Minibinder variants against a DUF222 protein

The target is a DUF222 domain-containing protein from Actinokineospora.

Target sequence: MPADSAALTQELAWTSLRGHPAPELFLTRLRAGIATWEAAIADLDAGGSAAAALDEVTGAFDMEADFADQTRDAIEMTRLDVGTAAHRFLVLLIPIRRDLIRANHRPVARLRKAVSLERRTQSRWRGPDGRAAAMVDRDLELEEVRVSAKAMLEEAATTADHLTRWRTST

Starting binder sequence: MNEEYLREAIELFLAQLRMVQRRYGGKDPSLYRLFVSNAKKRLRSKARERGIPESRYAWALAQ

However plausible they seem, all structures and binding effects here are computed predictions, not measurements.

1. Q: With the starting binder as the reference, what comes of changing its glutamine 16 to alanine? A: The replacement is predicted to weaken binding greatly. Gln16, in the binder's first helix, hydrogen-bonds to the backbone of target Leu140 and rests against that residue and Glu143. Alanine cannot make this bond, which may be why the model finds no reliable bound arrangement.

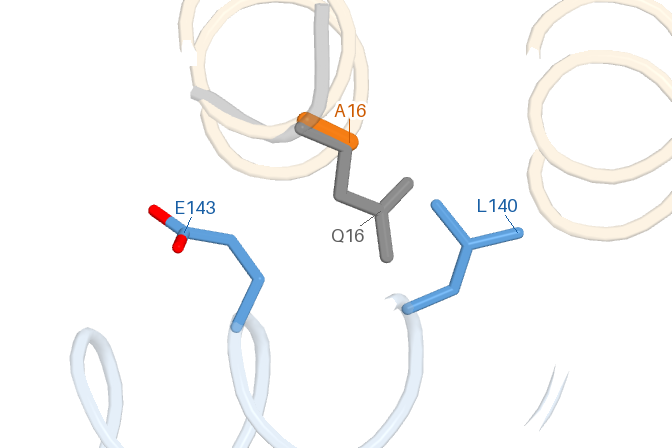
Glutamine 16 (gray) to alanine (orange), with target Leu140 and Glu143 (blue). These views use one predicted model apiece and draw its polar contacts as dashes; the discussion ignores those that don't recur across predictions.

2. Q: What about binder arginine 23 to glutamate? A: Predicted affinity is far lower. In the first helix, Arg23 forms a salt bridge with target Asp139, though it also lies near the positive target Arg146. The variant cannot be placed with confidence, plausibly because glutamate turns attraction to Asp139 into repulsion.

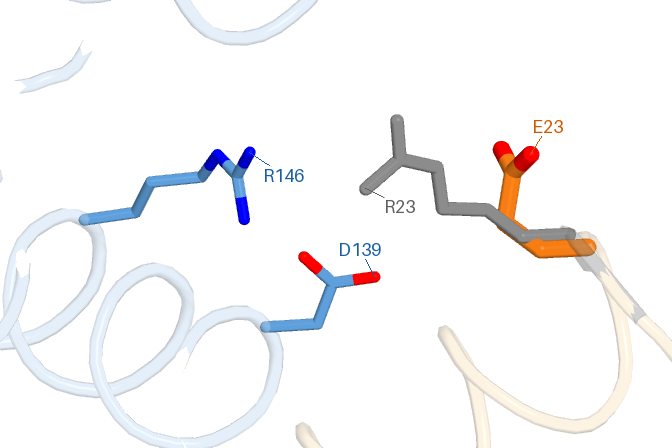
Arginine 23 to glutamate, overlaid on the reference pose, with target Asp139 and Arg146.

3. Q: How does the binder fare with methionine 19 to serine? A: It is much less likely to bind, by the model. Met19 reaches from the first helix to target Asp139, Leu140 and Glu143. Small, polar serine probably cannot cover that surface, and no dependable complex emerges.

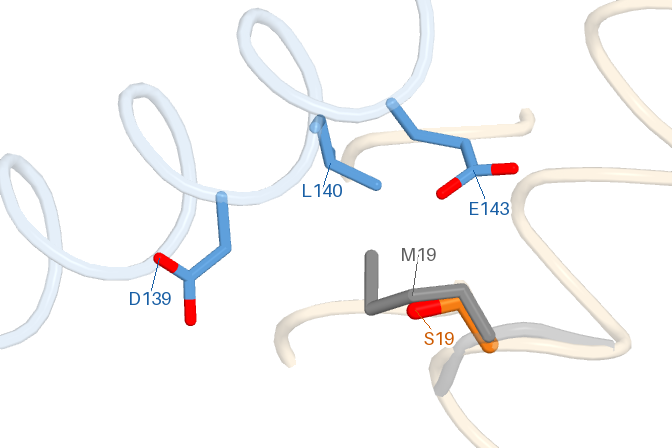
Methionine 19 to serine, overlaid on the reference pose, with target Asp139, Leu140 and Glu143.

4. Q: What does leucine 34 to methionine do in the binder's second helix? A: It makes a far poorer predicted binder. Leu34 sits against target Val136, whereas the variant's position is uncertain. Both side chains are hydrophobic, so leucine's compact, branched shape may be what matters.

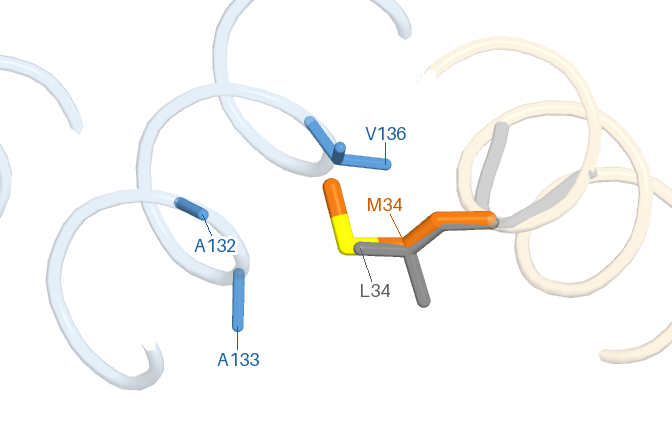
Leucine 34 to methionine, overlaid on the reference pose, with target Ala132, Ala133 and Val136.

5. Q: And leucine 12 to threonine, in the binder's first helix? A: Predicted affinity falls steeply. Leu12 lies against target Glu144 and Val147, and with threonine the model settles on no convincing fit. A shorter, more polar side chain is probably a poor partner for the valine.

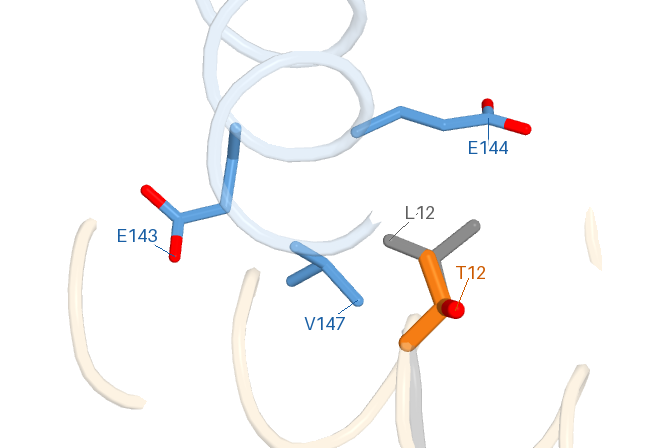
Leucine 12 to threonine, overlaid on the reference pose, with target Glu143, Glu144 and Val147.

6. Q: And leucine 12 to isoleucine, at the same binder position? A: This is predicted to strengthen binding, and the variant becomes the reference. Ile12 remains hydrophobic and still meets target Glu144 and Val147, while binder Arg42 loses its salt bridge and backbone hydrogen bond to target Asp137. These contacts do not explain the gain.

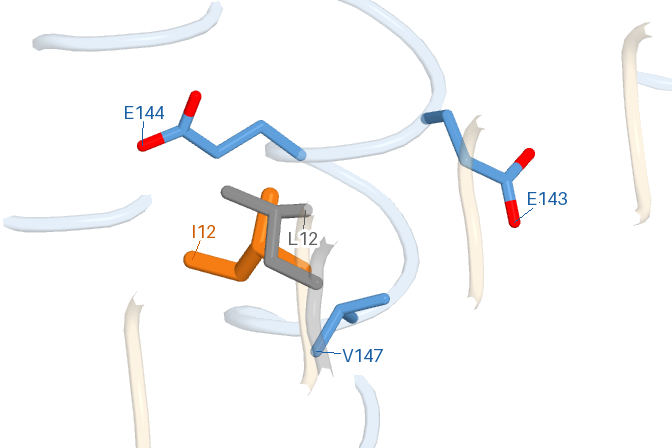
Leucine 12 to isoleucine, with target Glu143, Glu144 and Val147.

7. Q: What follows from binder phenylalanine 35 to arginine together with alanine 39 to valine? A: The pair is predicted to weaken binding severely. In the second helix, Phe35 covers target Met135, Val136, Asp139 and Leu140, and Ala39 also touches Leu140. The variant has no trustworthy placement. Charge on a largely hydrophobic patch or crowding by valine could be responsible.

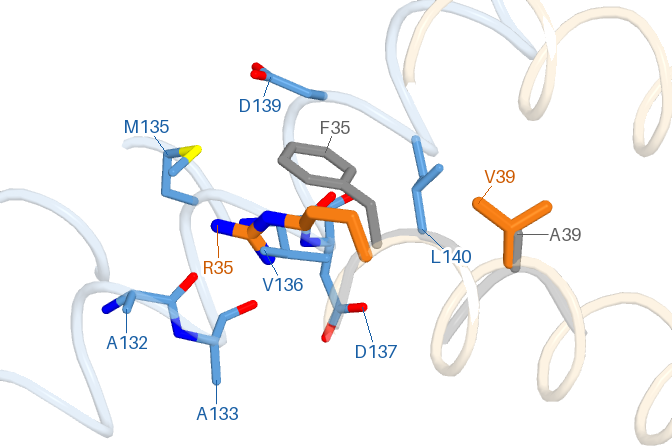
Phenylalanine 35 to arginine and alanine 39 to valine, overlaid on the reference pose, with target residues including Met135, Val136, Asp139 and Leu140.

8. Q: What is the effect of binder glutamate 8 to aspartate with lysine 46 to asparagine? A: Binding is far less likely, by the model. Glu8 in the first helix forms a salt bridge with target Arg106, as Lys46 in the second does with target Glu144. Shortening one and neutralizing the other could disrupt either bridge, but no reliable structure shows which matters.

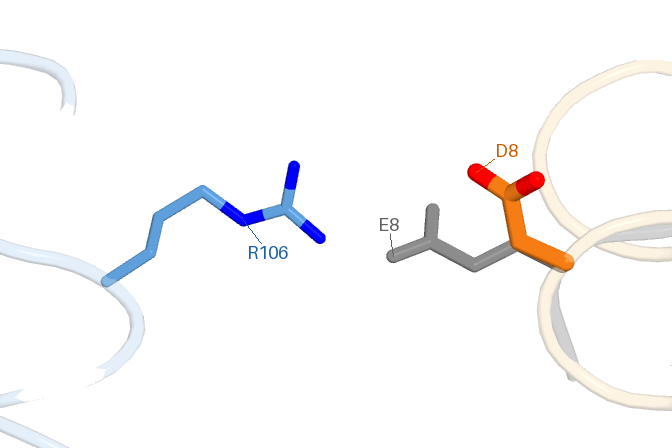
Glutamate 8 to aspartate, overlaid on the reference pose, with target Arg106.

9. Q: How does the binder respond to glutamine 16 to asparagine plus alanine 39 to valine? A: Its predicted affinity is much lower. Both original residues touch target Leu140, and the variant's contacts are uncertain. Asparagine may be too short for the backbone hydrogen bond, although valine could equally be the cause.

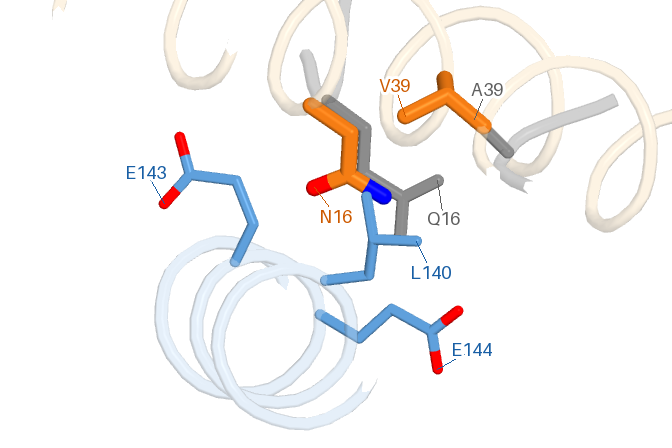
Glutamine 16 to asparagine and alanine 39 to valine, with target Leu140, Glu143 and Glu144.

10. Q: What about binder glutamate 8 to alanine with lysine 46 to arginine? A: The result is a much poorer predicted binder, with no well-defined pose. Alanine cannot pair with target Arg106, while arginine keeps a positive charge for target Glu144 but changes its reach and shape. Their effects cannot be separated here.

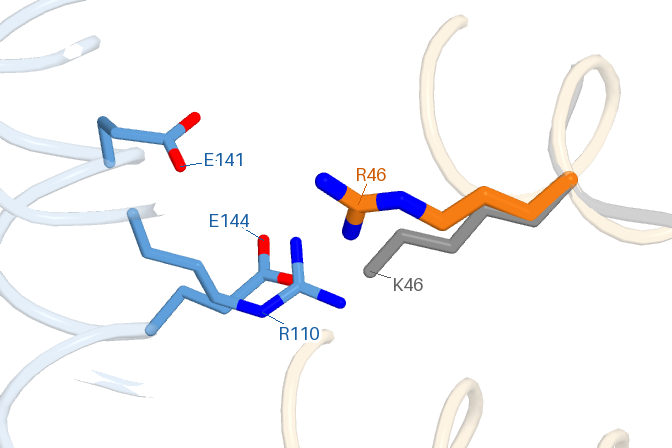
Lysine 46 to arginine, overlaid on the reference pose, with target Arg110, Glu141 and Glu144.

11. Q: What happens with binder methionine 19 to alanine? A: Predicted affinity drops sharply. In this reference Met19 touches target Asp139 and Glu143, but alanine reaches only Glu143. Binder Phe35 and Asn38 also lose their respective contacts with target Met135 and Val136. New salt bridges from binder Arg22 to target Glu143 and binder Arg23 to target Asp139 apparently cannot offset the lost packing.

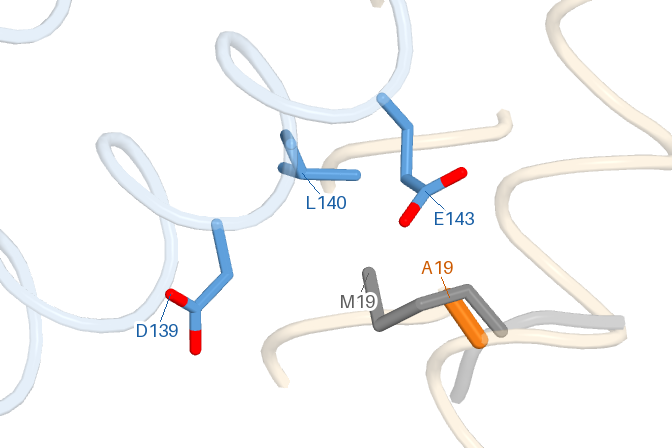
Methionine 19 to alanine, with target Asp139, Leu140 and Glu143.

12. Q: How do binder glutamine 16 to tryptophan and leucine 31 to isoleucine fare together? A: They are predicted to weaken binding greatly. Tryptophan puts a bulky ring where an amide bonds to target Leu140, and isoleucine reshapes a second-helix contact with target Met135. Either might spoil the fit, and the model cannot position the variant reliably.

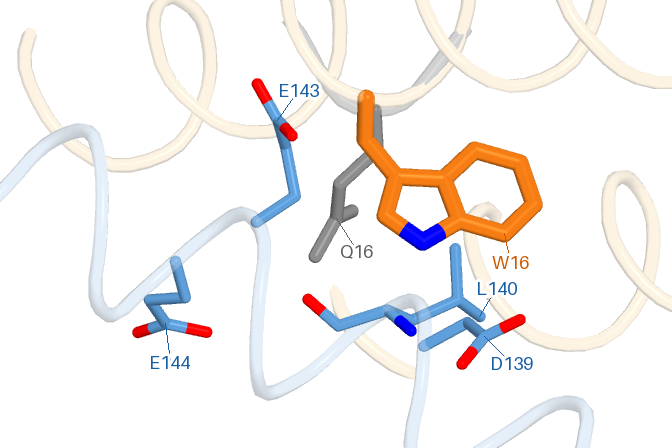
Glutamine 16 to tryptophan, overlaid on the reference pose, with target Asp139, Leu140, Glu143 and Glu144.

13. Q: What does binder methionine 19 to tyrosine do? A: The variant is far less likely to bind, by the model. Tyr19 touches and hydrogen-bonds to target Asp139 but gives up Glu143. Binder Phe35 also parts from target Met135, and binder Ala39 from target Leu140. A rigid ring seems to fit this spot less well than flexible methionine, even with an added bond.

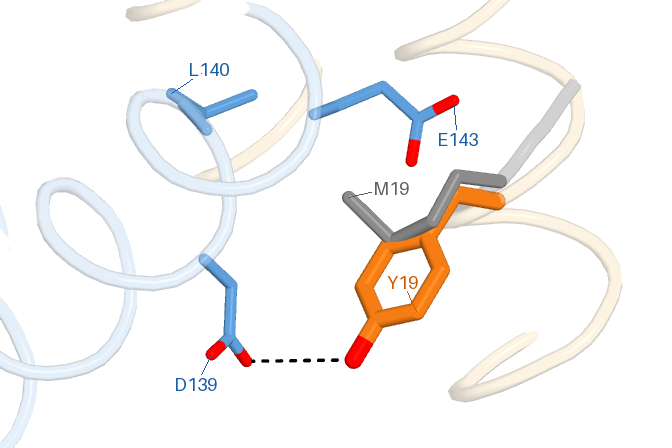
Methionine 19 to tyrosine, with target Asp139, Leu140 and Glu143.

14. Q: And binder glutamate 8 to histidine with methionine 19 to alanine? A: Predicted affinity is far lower, and the bound arrangement is unresolved. Histidine lacks the negative charge that pairs with target Arg106, and alanine offers less surface to target Asp139 and Glu143. Since Ala19 is very costly alone, this trial says little about histidine.

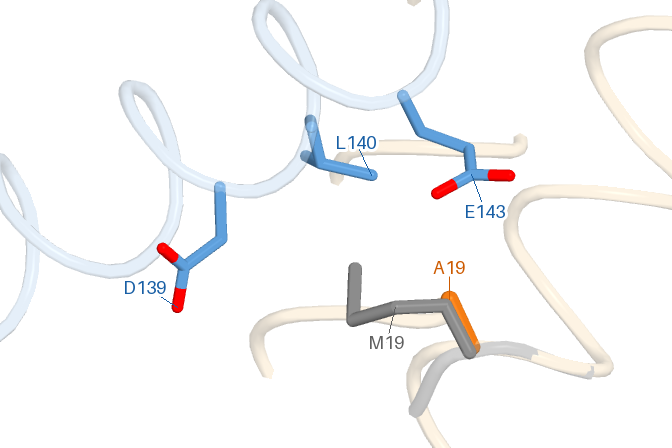
Methionine 19 to alanine, with target Asp139, Leu140 and Glu143.

15. Q: What comes of binder methionine 19 to isoleucine with lysine 46 to arginine? A: This is a poorer predicted binder, and it sits differently on the target. Residue 19 leaves target Asp139 and Glu143 for Ala132, Ala133 and Val136. Residue 46 loses its salt bridge to target Glu144 and finds no lasting partner. Either replacement could drive the move.

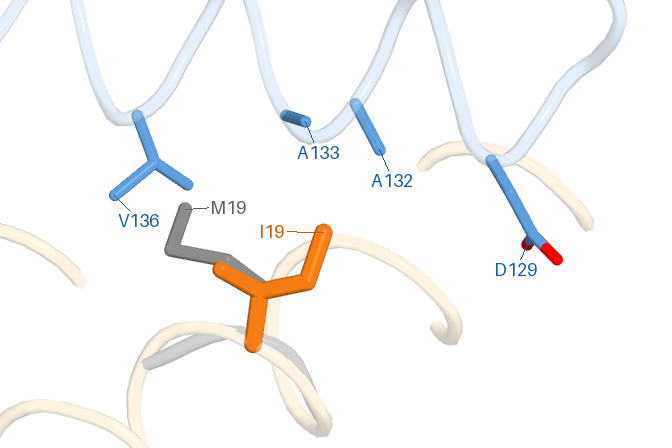
Methionine 19 to isoleucine, with the reference binder overlaid on the new pose beside target Asp129, Ala132, Ala133 and Val136.

16. Q: How does the binder fare with phenylalanine 35 to tryptophan? A: Predicted affinity is lower. The ring keeps target Val136 and Leu140 but trades Met135 and Asp139 for Ala133 and Asp137, and its bulk may be why the binder shifts. Binder Arg23 gains contact with target Val136 and a salt bridge to Asp139, and binder Arg42 pairs with target Asp137. However, binder Met19 loses target Glu143, and binder Tyr24 its hydrogen bond to Asp139.

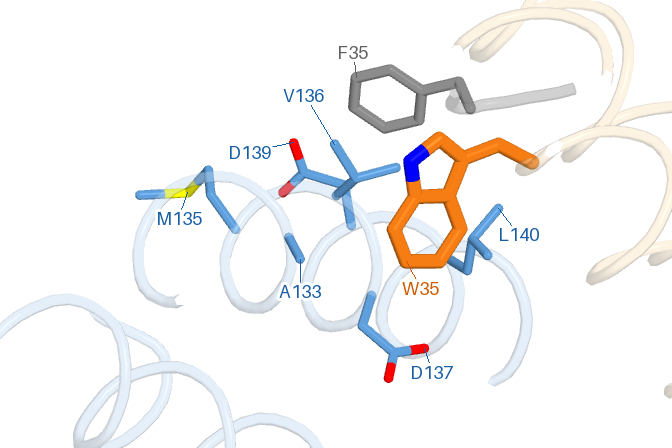
Phenylalanine 35 to tryptophan, with target Ala133, Met135, Val136, Asp137, Asp139 and Leu140.

17. Q: What about binder arginine 23 to lysine with phenylalanine 35 to glycine? A: The variant is a better predicted binder and becomes the reference. Whereas Arg23 lies near target Arg146 with no salt bridge, Lys23 rests against target Asp139 and pairs with its charge, though near the positive Arg138. Gly35 only grazes target Val136 and Leu140. Binder Tyr24 gains target Met135 and Val136, binder Leu31 exchanges Met135 for target Ala132, and binder Asn38 and Ala39 lose their packing. Removing the ring may let neighbors settle differently, but neither replacement can be credited alone.

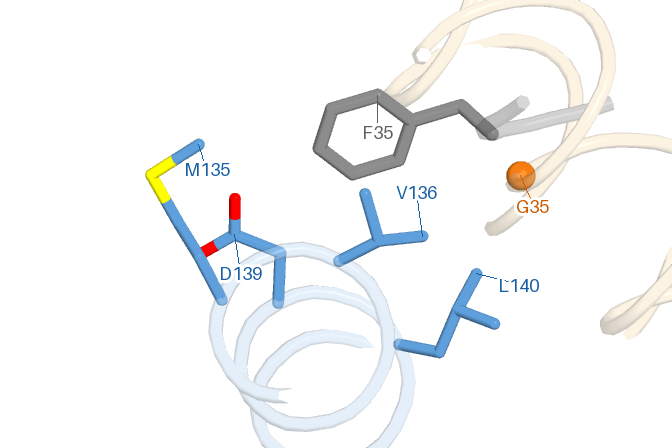
Phenylalanine 35 to glycine, with target Met135, Val136, Asp139 and Leu140.

18. Q: What follows from binder methionine 1 to serine with leucine 31 to alanine? A: Predicted affinity is higher, so both replacements enter the reference. Residue 1, in a loop, has no persistent target contact in either form. Leu31 lies against target Ala132 and Val136, whereas alanine merely brushes Val136, and binder Tyr24 loses target Met135. The contacts offer no clear reason for the improvement.

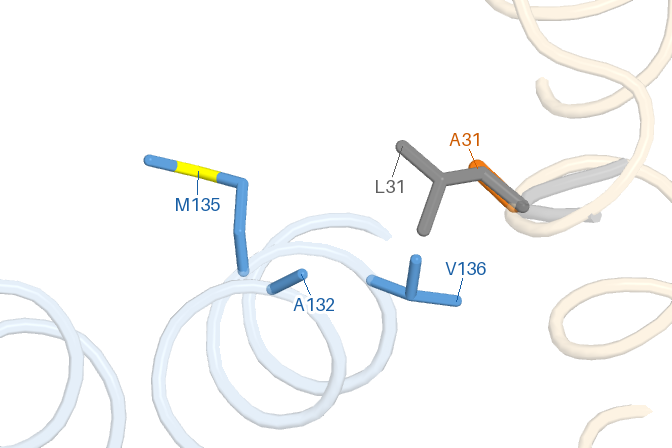
Leucine 31 to alanine, with target Ala132, Met135 and Val136.

19. Q: What does binder glutamine 16 to alanine do in this reference? A: It is predicted to weaken binding and is not kept. Alanine hardly reaches target Leu140 and Glu143, and the backbone hydrogen bond disappears. As in the first trial, glutamine's length and amide appear to matter.

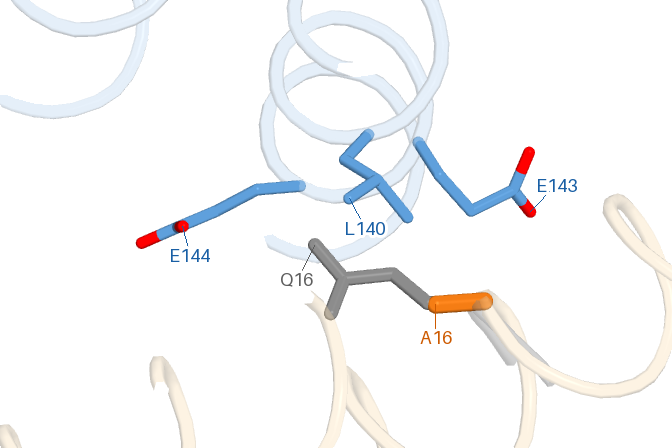
Glutamine 16 to alanine, with target Leu140, Glu143 and Glu144.

The best design comes from trial 18 and is a far better predicted binder than the start, with a confidently modelled interface. It carries methionine 1 to serine, leucine 12 to isoleucine, arginine 23 to lysine, leucine 31 to alanine and phenylalanine 35 to glycine.

Final binder sequence: SNEEYLREAIEIFLAQLRMVQRKYGGKDPSAYRLGVSNAKKRLRSKARERGIPESRYAWALAQ

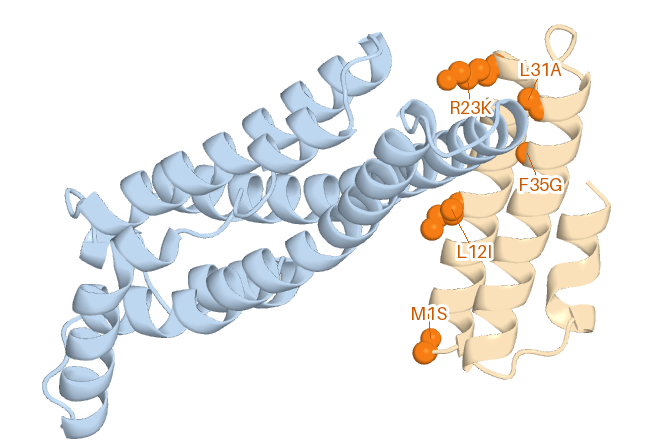
The final complex, with the target pale blue, the binder pale orange and side chains that differ from the start as orange spheres.

Against this target, the predictions favor a first binder helix with closely fitted side chains: hydrophobic Ile12 against target Glu144 and Val147, the Gln16 amide bonded to the backbone of target Leu140, and flexible Met19 across target Asp139, Leu140 and Glu143. In the second helix, they favor branched Leu34 against target Ala133 and Val136. Small residues suit binder positions 31 and 35, though each is tested only alongside another replacement.

Around this center, the favored design matches charges. Binder Glu8 pairs with target Arg106, while binder Lys23, Arg42 and Lys46 meet the acidic target stretch of Asp139, Glu141 and Glu144. Binder Tyr24 and Asn38 add hydrogen bonds to target Asp139 and Asp137, respectively. In the binder, the predictions argue against threonine at 12, alanine at 16, a small side chain or tyrosine at 19, glutamate at 23, methionine at 34 and tryptophan at 35.